The surface this binder covers on a bacterial flavin reductase is the exposed edge of a beta sheet, together with a hydrophobic patch beside it and several loops bearing acidic side chains. The binder is a 63-residue minibinder that lays its second strand along that edge and rests its second helix against the neighbouring surface. All structures here are computer models, and every effect on binding is predicted from them rather than measured.

Target sequence: MGRFATGVTVVTSRHRGHDVALTVASMTSVSLDPLLLMVSLHDEARVLEGIEAGEPWGVSVLPASHRGLATWLGEPGRPLHNQLARVSHRRGEVVDVALIDDALAAFECRTFAVHPGGDHAVVLGEVVAVHASPTDAPALVHYRGALGELR

Starting binder: RLFTFETRSGHRLIFRVEDPDPEEIRFVDEALEEFRRSGVESAREAFLLMQGLAAALRARRRQ

Backbone model:
């Protein structure tokens, strides 16, 4: 899978009153009617706990400038609270989730379905809001285990 | 400034422009009004139109 270049996202949700976040390279489009995307999340991910508890969630597509926060939000063992303390973000317009500032695009989601996928869950999200901007910032890309950029 | 558009299917599209001047505000408002008038139904069509709007605004800001 390392030879398959991907964009990089941050998935956000709420868990026990705290914003939780995880760097995810597994996001893809699923359907245009209804408008669905999916992410693959490890069974033990805290964002998955919130999603399974019925919390809404967000997906922020990262520019190359966000390599540092992508690395940090992908690290295991992060504390439950204050995960976004050093990460510039705003609240969603439709659901109460964090969206990463300066993202290339962002999506606010409610869970459409969750399917088992071995040690991961395949989470389908119904997109209730799409965030766009006129940015032309280069994308953050994951390739062969490294983070790079695409102009 | 946030600009919003809702498709006939009920999808909300949010277009964020940092520090827009009055001409940029009018440009985006007029574009979104045309999207509404044309009866955009699908999220796919709306997304493509928003990408075009974003590109047009980028071109204006580079001048």
């Amino acid at each position: 899978m390392g030879r398959f270049a991907t964009g990089v996202t941050v998935v956000t949700s709420r868990h026990r009153g705290h914003d939780v976040a995880l760097t995810v390279a597994s996001m893809t489009s699923v359907s245009l009617d209804p408008l669905l995307l999916m992410v693959s999340l490890h069974d033990e991910a805290r964002v998955l706990e919130g999603i399974e508890a019925g919390e809404p969630w967000g997906v922020s597509v990262l520019p190359a400038s966000h390599r540092g926060l992508a690395t940090w939000l992908g690290e295991p063992g992060r504390p439950l609270h204050n995960q976004l303390a050093r990460v510039s973000h705003r609240r969603g317009e439709v659901v109460d989730v964090a969206l990463i500032d300066d993202a290339l695009a962002a999506f606010e989601c409610r869970t459409f379905a969750v399917h088992p996928g071995g040690d991961h869950a395949v989470v389908l999200g119904e997109v209730v809001a799409v965030h766009a901007s006129p940015t032309d910032a280069p994308a953050l890309v994951h390739y062969r285990g490294a983070l790079g950029e695409l102009r | 400034r946030l600009f919003t558009f809702e498709t006939r299917s009920g999808h909300r599209l949010i277009f964020r422009v940092e520090d827009p001047d009055p001409e940029e505000i009018r440009f985006v408002d007029e574009a979104l009004e045309e999207f509404r008038r044309s009866g955009v139904e699908s999220a796919r069509e709306a997304f493509l139109l928003m990408q075009g709007l974003a590109a047009a605004l980028r071109a204006r800001r580079r001048q």

## Round 1: Leu2Arg and Leu13Ala

Problem: Say whether Leu2Arg, in the binder's first strand, and Leu13Ala, in its second, raise predicted binding.

Solution: They do, by a large margin, and both are carried forward. Arg2 keeps leucine's contact with target Glu93 and adds a salt bridge, while Ala13 gives up most of the contact with target Val130. Elsewhere, binder His11, Val17 and Phe47 gain contacts with target Val128, Pro134 and Ala105 respectively, and binder Ala43 slips off target Leu35. The charge pair is a plausible contributor, though this round cannot separate the substitutions.

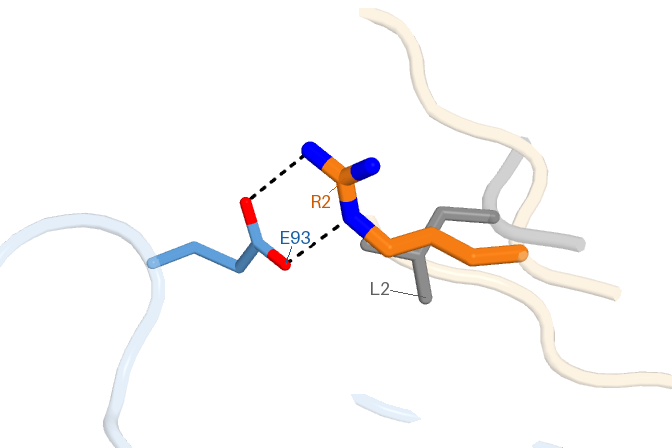
Leu2Arg beside target Glu93, with the old side chain gray, the new one orange and the target residue blue. Dashes in these pictures mark polar contacts in a single prediction; some don't hold up in repeat predictions, and the text doesn't count them.

## Round 2: Phe47Gln

Problem: Rate Phe47Gln, in the second helix: helps, hurts, or neutral?

Solution: It hurts predicted binding. Phe47 spans target Ala105, Phe107, Val130 and Ala132, whereas glutamine reaches only Val130. Binder Ala43 regains target Leu35, but a polar amide appears to be a poor replacement for a ring on this hydrophobic patch.

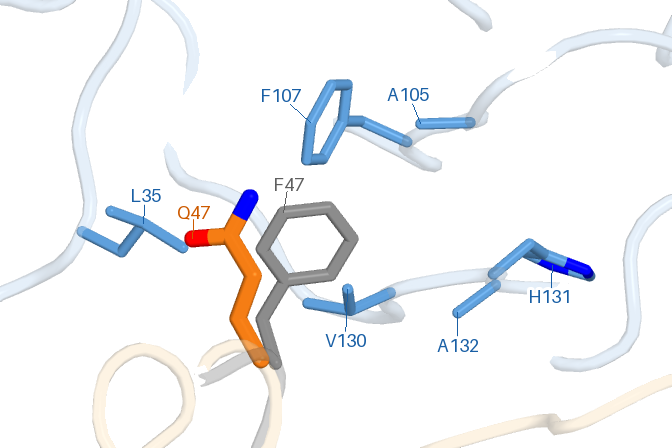
Phe47Gln with target Ala105, Phe107, Val130 and Ala132.

## Round 3: Ile14Tyr and Ala43Leu

Problem: Do Ile14Tyr, in the second strand, and Ala43Leu, in the second helix, make the binder stickier?

Solution: No, it is predicted to be far less sticky. Both larger residues touch more: Tyr14 adds target Ala129, and Leu43 lies against target Val127 through Val130. However, binder Arg12 loses its contact with target Val94 and a backbone hydrogen bond to Val128, and binder Arg16 loses its salt bridge to target Glu93. The extra bulk may disturb the strand pairing.

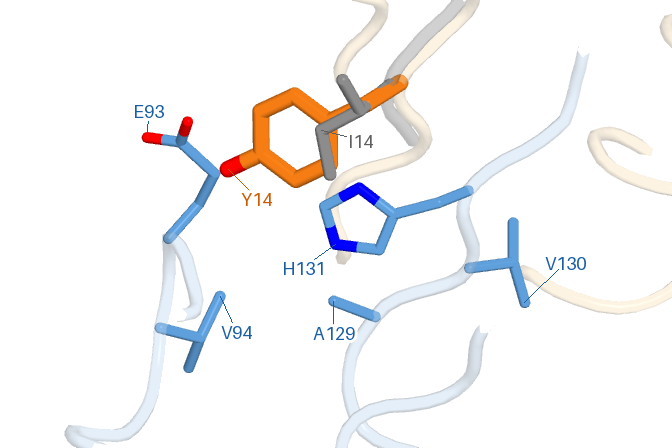
Ile14Tyr with target Glu93, Ala129 and His131.

## Round 4: Val17Leu and Glu18Asp

Problem: Could you check whether Val17Leu and Glu18Asp, where the second strand runs into a loop, give the target a stronger partner?

Solution: No, a weaker one, by the prediction. Leu17 still touches target Pro134, and Asp18 no longer sits close to the like charge of target Asp102. But binder Leu57 loses its own contact with Pro134, perhaps crowded out by the larger residue at 17.

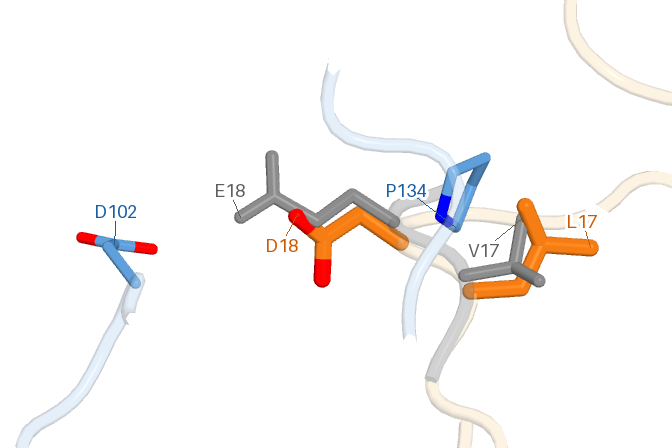
Val17Leu and Glu18Asp with target Asp102 and Pro134.

## Round 5: Glu18Arg and Arg44Leu

Problem: Do Glu18Arg, in that loop, and Arg44Leu, in the second helix, weaken or strengthen binding?

Solution: Neither; predicted binding is about steady, and the running best stays. Arg18 turns a like-charge encounter with target Asp102 into a salt bridge, Leu44 touches target Leu32 and Leu35 as arginine does, and binder Ala43 picks up Leu35. These favorable-looking contacts don't explain the flat result.

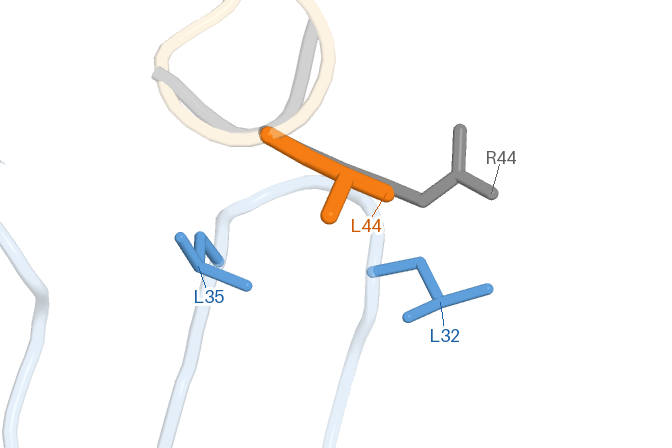
Arg44Leu with target Leu32 and Leu35.

## Round 6: Ile14Tyr and Ala54Trp

Problem: How does a variant with Ile14Tyr and, in the second helix, Ala54Trp compare with the running best?

Solution: Its predicted affinity falls far short. The model cannot place it reliably, so its contacts are unknown. In the running best, Ile14 lies against target Glu93 and His131, and Ala54 against target Pro134. Either spot may lack room for a large ring.

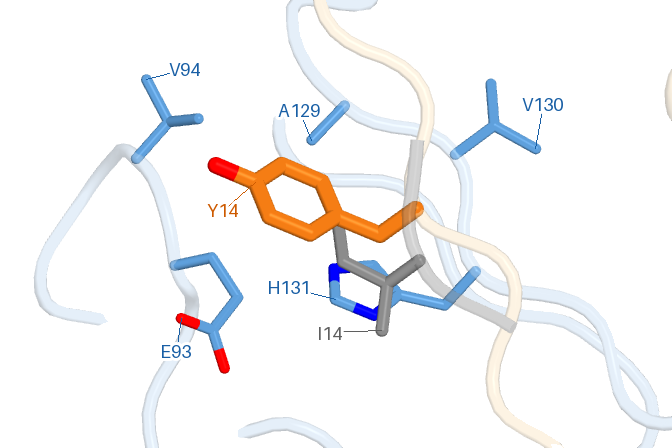
Ile14Tyr with target Glu93, Val94 and His131.

## Round 7: Arg2Leu

Problem: Say whether Arg2Leu, which restores the first strand's original residue, raises predicted binding.

Solution: It doesn't; it lowers it. Leucine still touches target Glu93 but cannot pair with its charge. Salt bridges from binder Arg16 to Glu93 and from binder Arg62 to target Asp136 also disappear. This lone reversal shows that Arg2 contributes in its own right, probably through its charge.

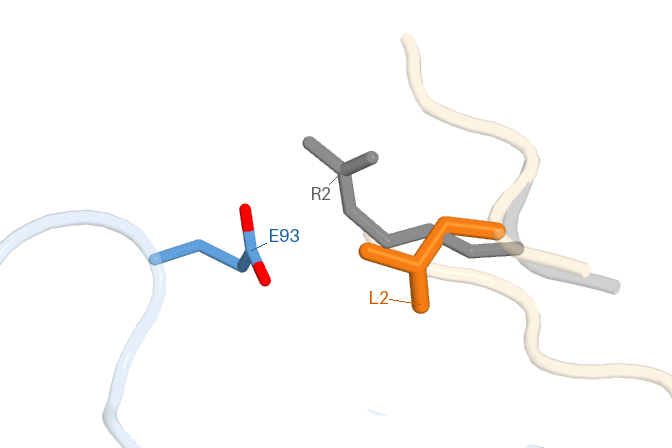
Arg2Leu beside target Glu93.

## Round 8: Phe47Leu

Problem: Rate Phe47Leu, in the second helix: helps, hurts, or neutral?

Solution: It hurts computed binding. Of the target patch under the ring, leucine keeps only Phe107, and binder Arg62 loses its salt bridge to target Asp136. Together with round 2, this suggests that being hydrophobic is not enough here: the breadth of the ring matters too.

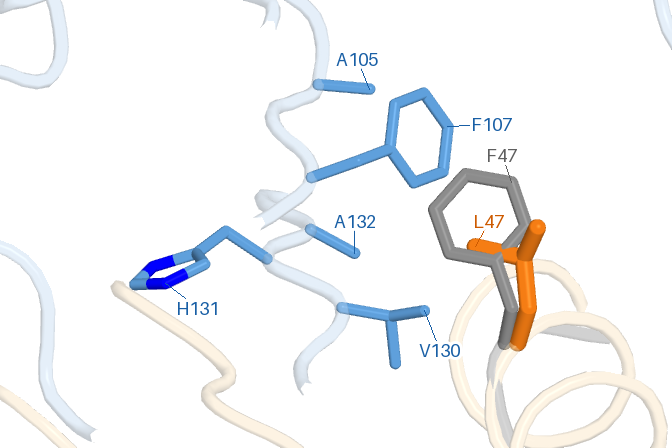
Phe47Leu with target Ala105, Phe107, Val130 and Ala132.

## Round 9: His11Tyr and Arg16Trp

Problem: Do His11Tyr and Arg16Trp, both in the second strand, make the binder stickier?

Solution: No, much less sticky in the model. Tyr11 extends from target Val128 to Ala129 and Val130, hydrogen bonding to the latter's backbone. Trp16 removes a like charge near target Arg90 and adds hydrogen bonds to His131 and Ser133, but forfeits the salt bridge to Glu93.

Binder Arg12 also loses its backbone bond to target Val128, and binder Phe47 and Met50 lose target Ala105 and Val130 respectively. The new contacts seem to be worth less than those they displace.

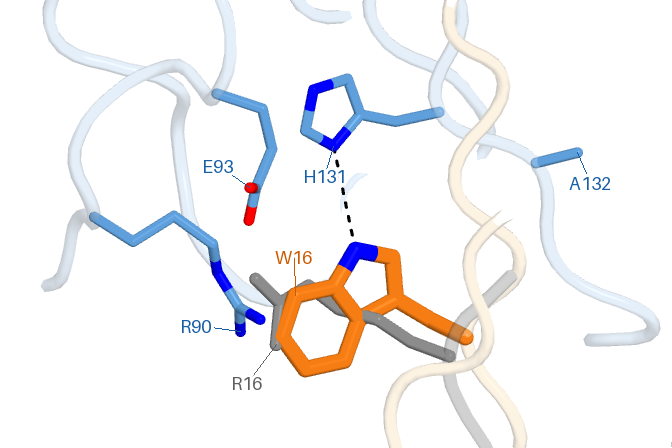
Arg16Trp with target Arg90, Glu93 and His131.

## Round 10: Ala13Pro and Arg62Glu

Problem: Could you check whether Ala13Pro, in the second strand, and Arg62Glu, at the end of the second helix, make a stronger partner?

Solution: No, a far weaker one is predicted, with no dependable bound structure. Ala13 only grazes target Val130, but it sits within the paired strand, which proline's rigid ring and missing backbone NH could distort. Glu62 puts a negative charge where arginine pairs with target Asp136. Either could be responsible.

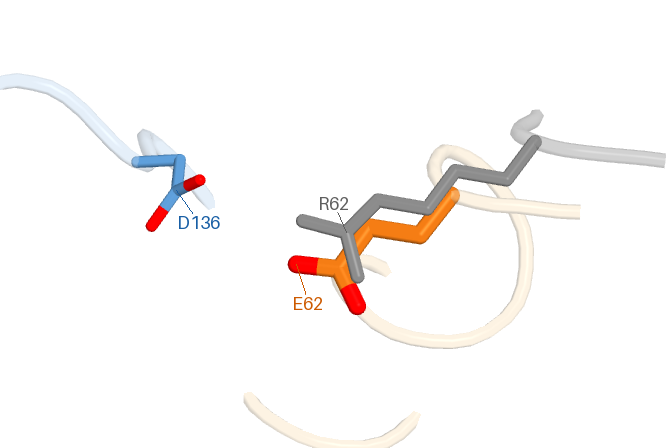
Arg62Glu beside target Asp136.

## Round 11: Ile14Val and Met50Leu

Problem: Do Ile14Val, in the second strand, and Met50Leu, in the second helix, weaken or strengthen binding?

Solution: They strengthen predicted binding, and both join the running best. Val14 keeps the contacts with target Glu93 and His131 and the backbone bonds to Val130 and Ala132. Leu50 keeps methionine's contact with target Ala132 but loses Val130. The contacts don't explain the gain, although valine generally suits strands and leucine is less flexible than methionine.

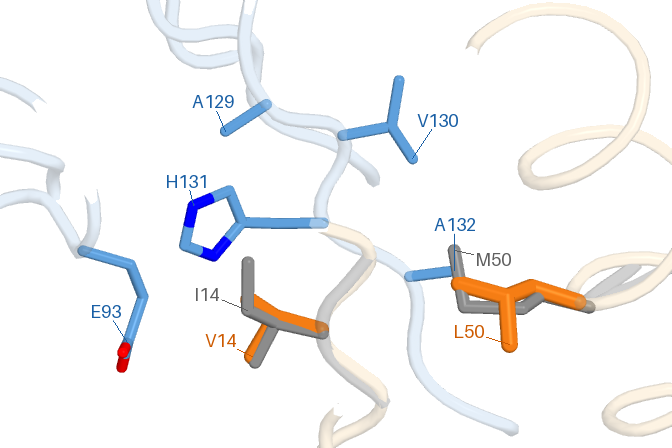
Ile14Val and Met50Leu with target Glu93, Val130, His131 and Ala132.

## Round 12: Phe47Tyr and Ala54Tyr

Problem: How does a variant with Phe47Tyr and Ala54Tyr, both in the second helix, compare with the running best?

Solution: It falls far short in computed affinity, and its position on the target is uncertain. Tyr47 would bring a hydroxyl to the nonpolar patch of target Ala105, Phe107 and Val130, while Tyr54 would need much more room than alanine beside target Pro134. Both are plausible costs.

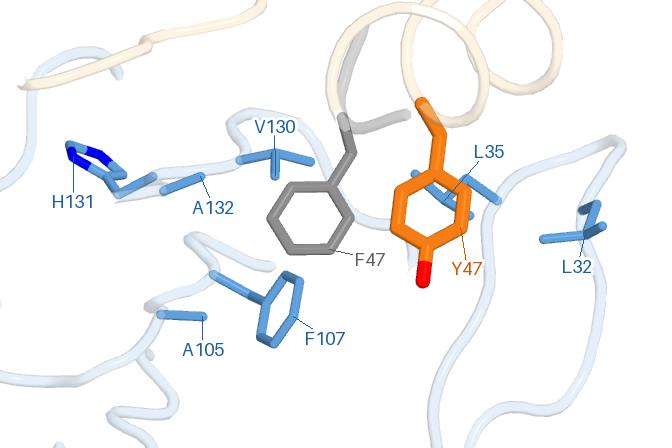
Phe47Tyr with target Leu35, Ala105, Phe107 and Val130.

## Round 13: Val14His and Ala43Tyr

Problem: Say whether Val14His, in the second strand, and Ala43Tyr, in the second helix, raise predicted binding.

Solution: They don't; they lower it sharply, and no trustworthy complex emerges. Val14 fits against target Glu93 and His131, and Ala43 against target Leu35. Replacing these compact residues with polar rings may keep the binder from seating.

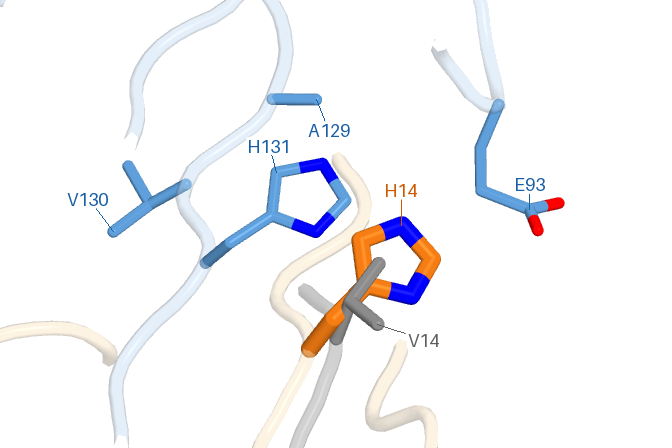
Val14His with target Glu93, Val130 and His131.

## Round 14: Ala54Thr and Leu57Gln

Problem: Rate Ala54Thr with Leu57Gln, a turn apart in the second helix: helps, hurts, or neutral?

Solution: The pair hurts predicted binding badly, leaving the binder's placement in doubt. Both original residues touch the nonpolar ring of target Pro134. Threonine and glutamine are more polar, and threonine is less at home in a helix, so this small hydrophobic cluster may come apart.

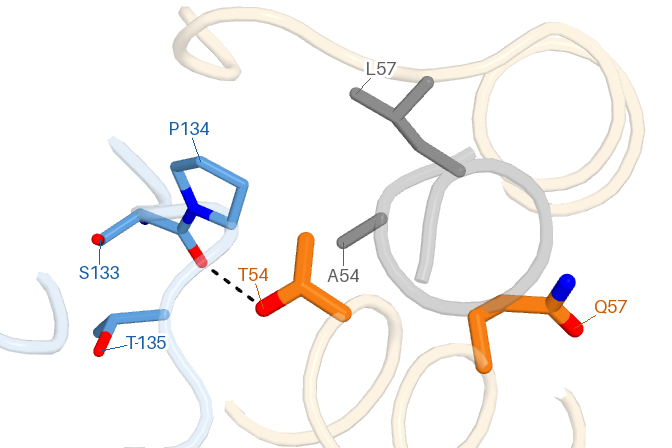
Ala54Thr and Leu57Gln with target Ser133, Pro134 and Thr135.

## Round 15: Arg2Leu and Leu49Phe

Problem: Do Arg2Leu, in the first strand, and Leu49Phe, in the second helix, make the binder stickier?

Solution: No, it is expected to be far less sticky. Leu2 loses the salt bridge to target Glu93 and hardly reaches that residue, while binder His11 and Phe47 lose target Val128 and Ala105 respectively. Position 49 has no lasting target contact in either form, so any cost from Phe49 is presumably indirect.

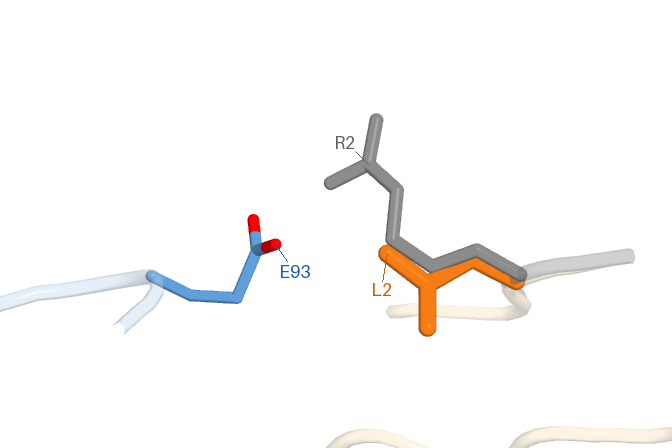
Arg2Leu with target Glu93.

## Round 16: Ser9Arg

Problem: Could you check whether Ser9Arg, in the loop between the binder's strands, gives the target a stronger partner?

Solution: Yes, a stronger partner is predicted, and it becomes the running best. Serine makes no persistent contact with the target, whereas the long arginine forms a salt bridge with target Asp33. The likely benefit is a new charge pair that costs no existing contact.

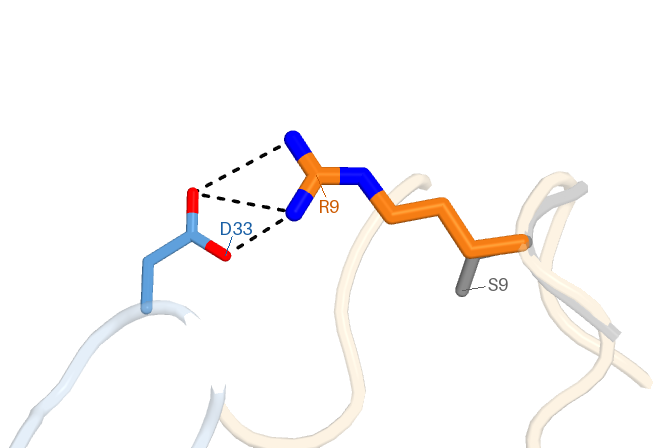
Ser9Arg beside target Asp33.

## Round 17: Arg44Tyr and Ala54Trp

Problem: Do Arg44Tyr and Ala54Trp, both in the second helix, weaken or strengthen binding?

Solution: They greatly weaken predicted binding, and the model finds no convincing fit. Arg44 lies against target Leu32 and Leu35 in the running best, and Ala54 against target Pro134. Every variant enlarging position 54 has fared this way, which suggests crowding, though each carries a second substitution.

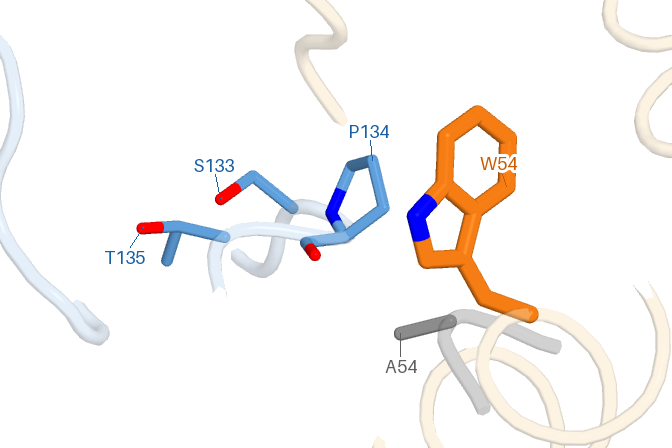
Ala54Trp, laid onto the earlier design's pose, with target Ser133, Pro134 and Thr135.

## Round 18: Val14Leu and Phe47Tyr

Problem: How does a variant with Val14Leu in the second strand and Phe47Tyr in the second helix compare with the running best?

Solution: Its modelled affinity falls far short. Both new residues keep their predecessors' contacts, but target Glu93 loses its salt bridges with binder Arg12 and Arg16 and its close packing with binder Arg2. Leu14, itself touching Glu93, may disturb that cluster, though the tyrosine hydroxyl could also carry a cost.

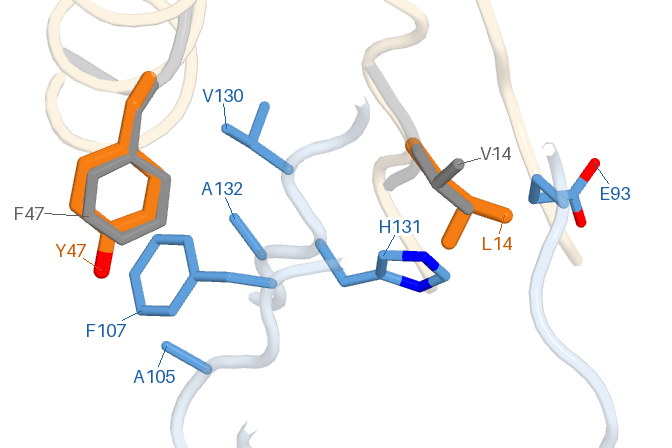
Phe47Tyr and Val14Leu with target Glu93, Phe107, Val130 and His131.

## Round 19: His11Gln and Ser38Ala

Problem: Say whether His11Gln, in the second strand, and Ser38Ala, in the first helix, raise predicted binding.

Solution: They don't; it is about flat, and neither is kept. Gln11 touches target Val128 as histidine does, and position 38 has no regular contact with the target either way.

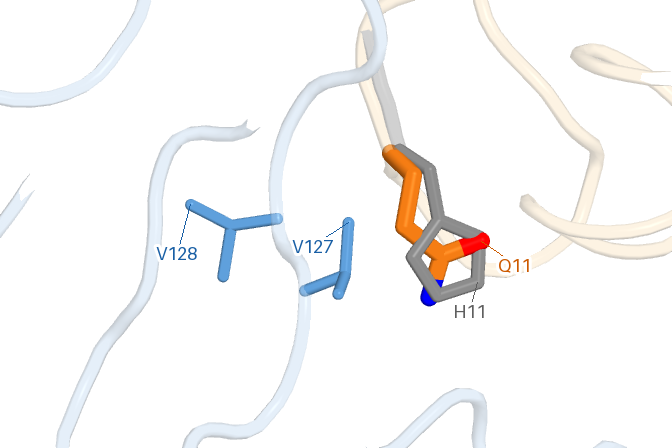
His11Gln with target Val127 and Val128.

## What the target wants

The best design overall comes from round 16. It carries Leu2Arg, Ser9Arg, Leu13Ala, Ile14Val and Met50Leu, and is predicted to bind far better than the start, with a confidently modelled interface.

Final binder: RRFTFETRRGHRAVFRVEDPDPEEIRFVDEALEEFRRSGVESAREAFLLLQGLAAALRARRRQ

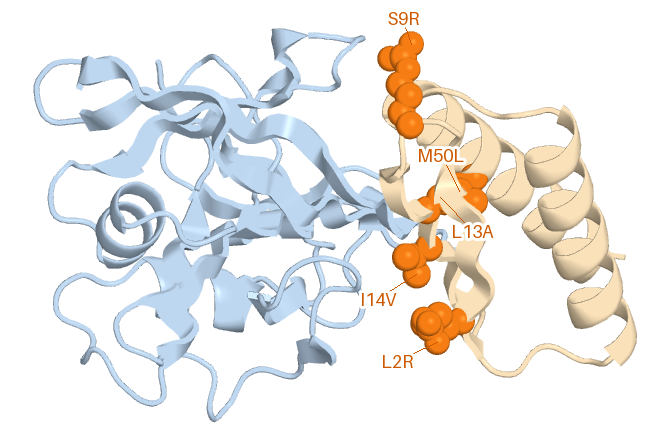
The whole final complex, with the target pale blue, the binder pale orange and the side chains that differ from the start as orange spheres.

The predictions favor an undisturbed strand pairing, with the backbone of binder Arg12, Val14 and Arg16 hydrogen bonded to target Val128, Val130 and Ala132. Binder position 14 seems to suit a beta-branched residue such as valine or isoleucine. Variants with tyrosine, histidine or leucine there, or proline at 13, fare much worse, though always alongside another substitution.

They also favor positive charge facing particular acids: binder Arg2, Arg12 and Arg16 around target Glu93, and binder Arg9 at target Asp33. Single substitutions support both Arg2 and Arg9. A salt bridge is no guarantee, however, since the variant that gains one with target Asp102 comes out level.

On the binder's second helix, the predictions favor phenylalanine at 47 over target Ala105, Phe107 and Val130, a small residue at 43 beside target Leu35, and nonpolar Ala54 and Leu57 around target Pro134. They argue against shrinking Phe47 or making it polar, against extra bulk at 43 or 54, and against new contacts that come at the expense of the strand's backbone bonds or the salt bridges to target Glu93.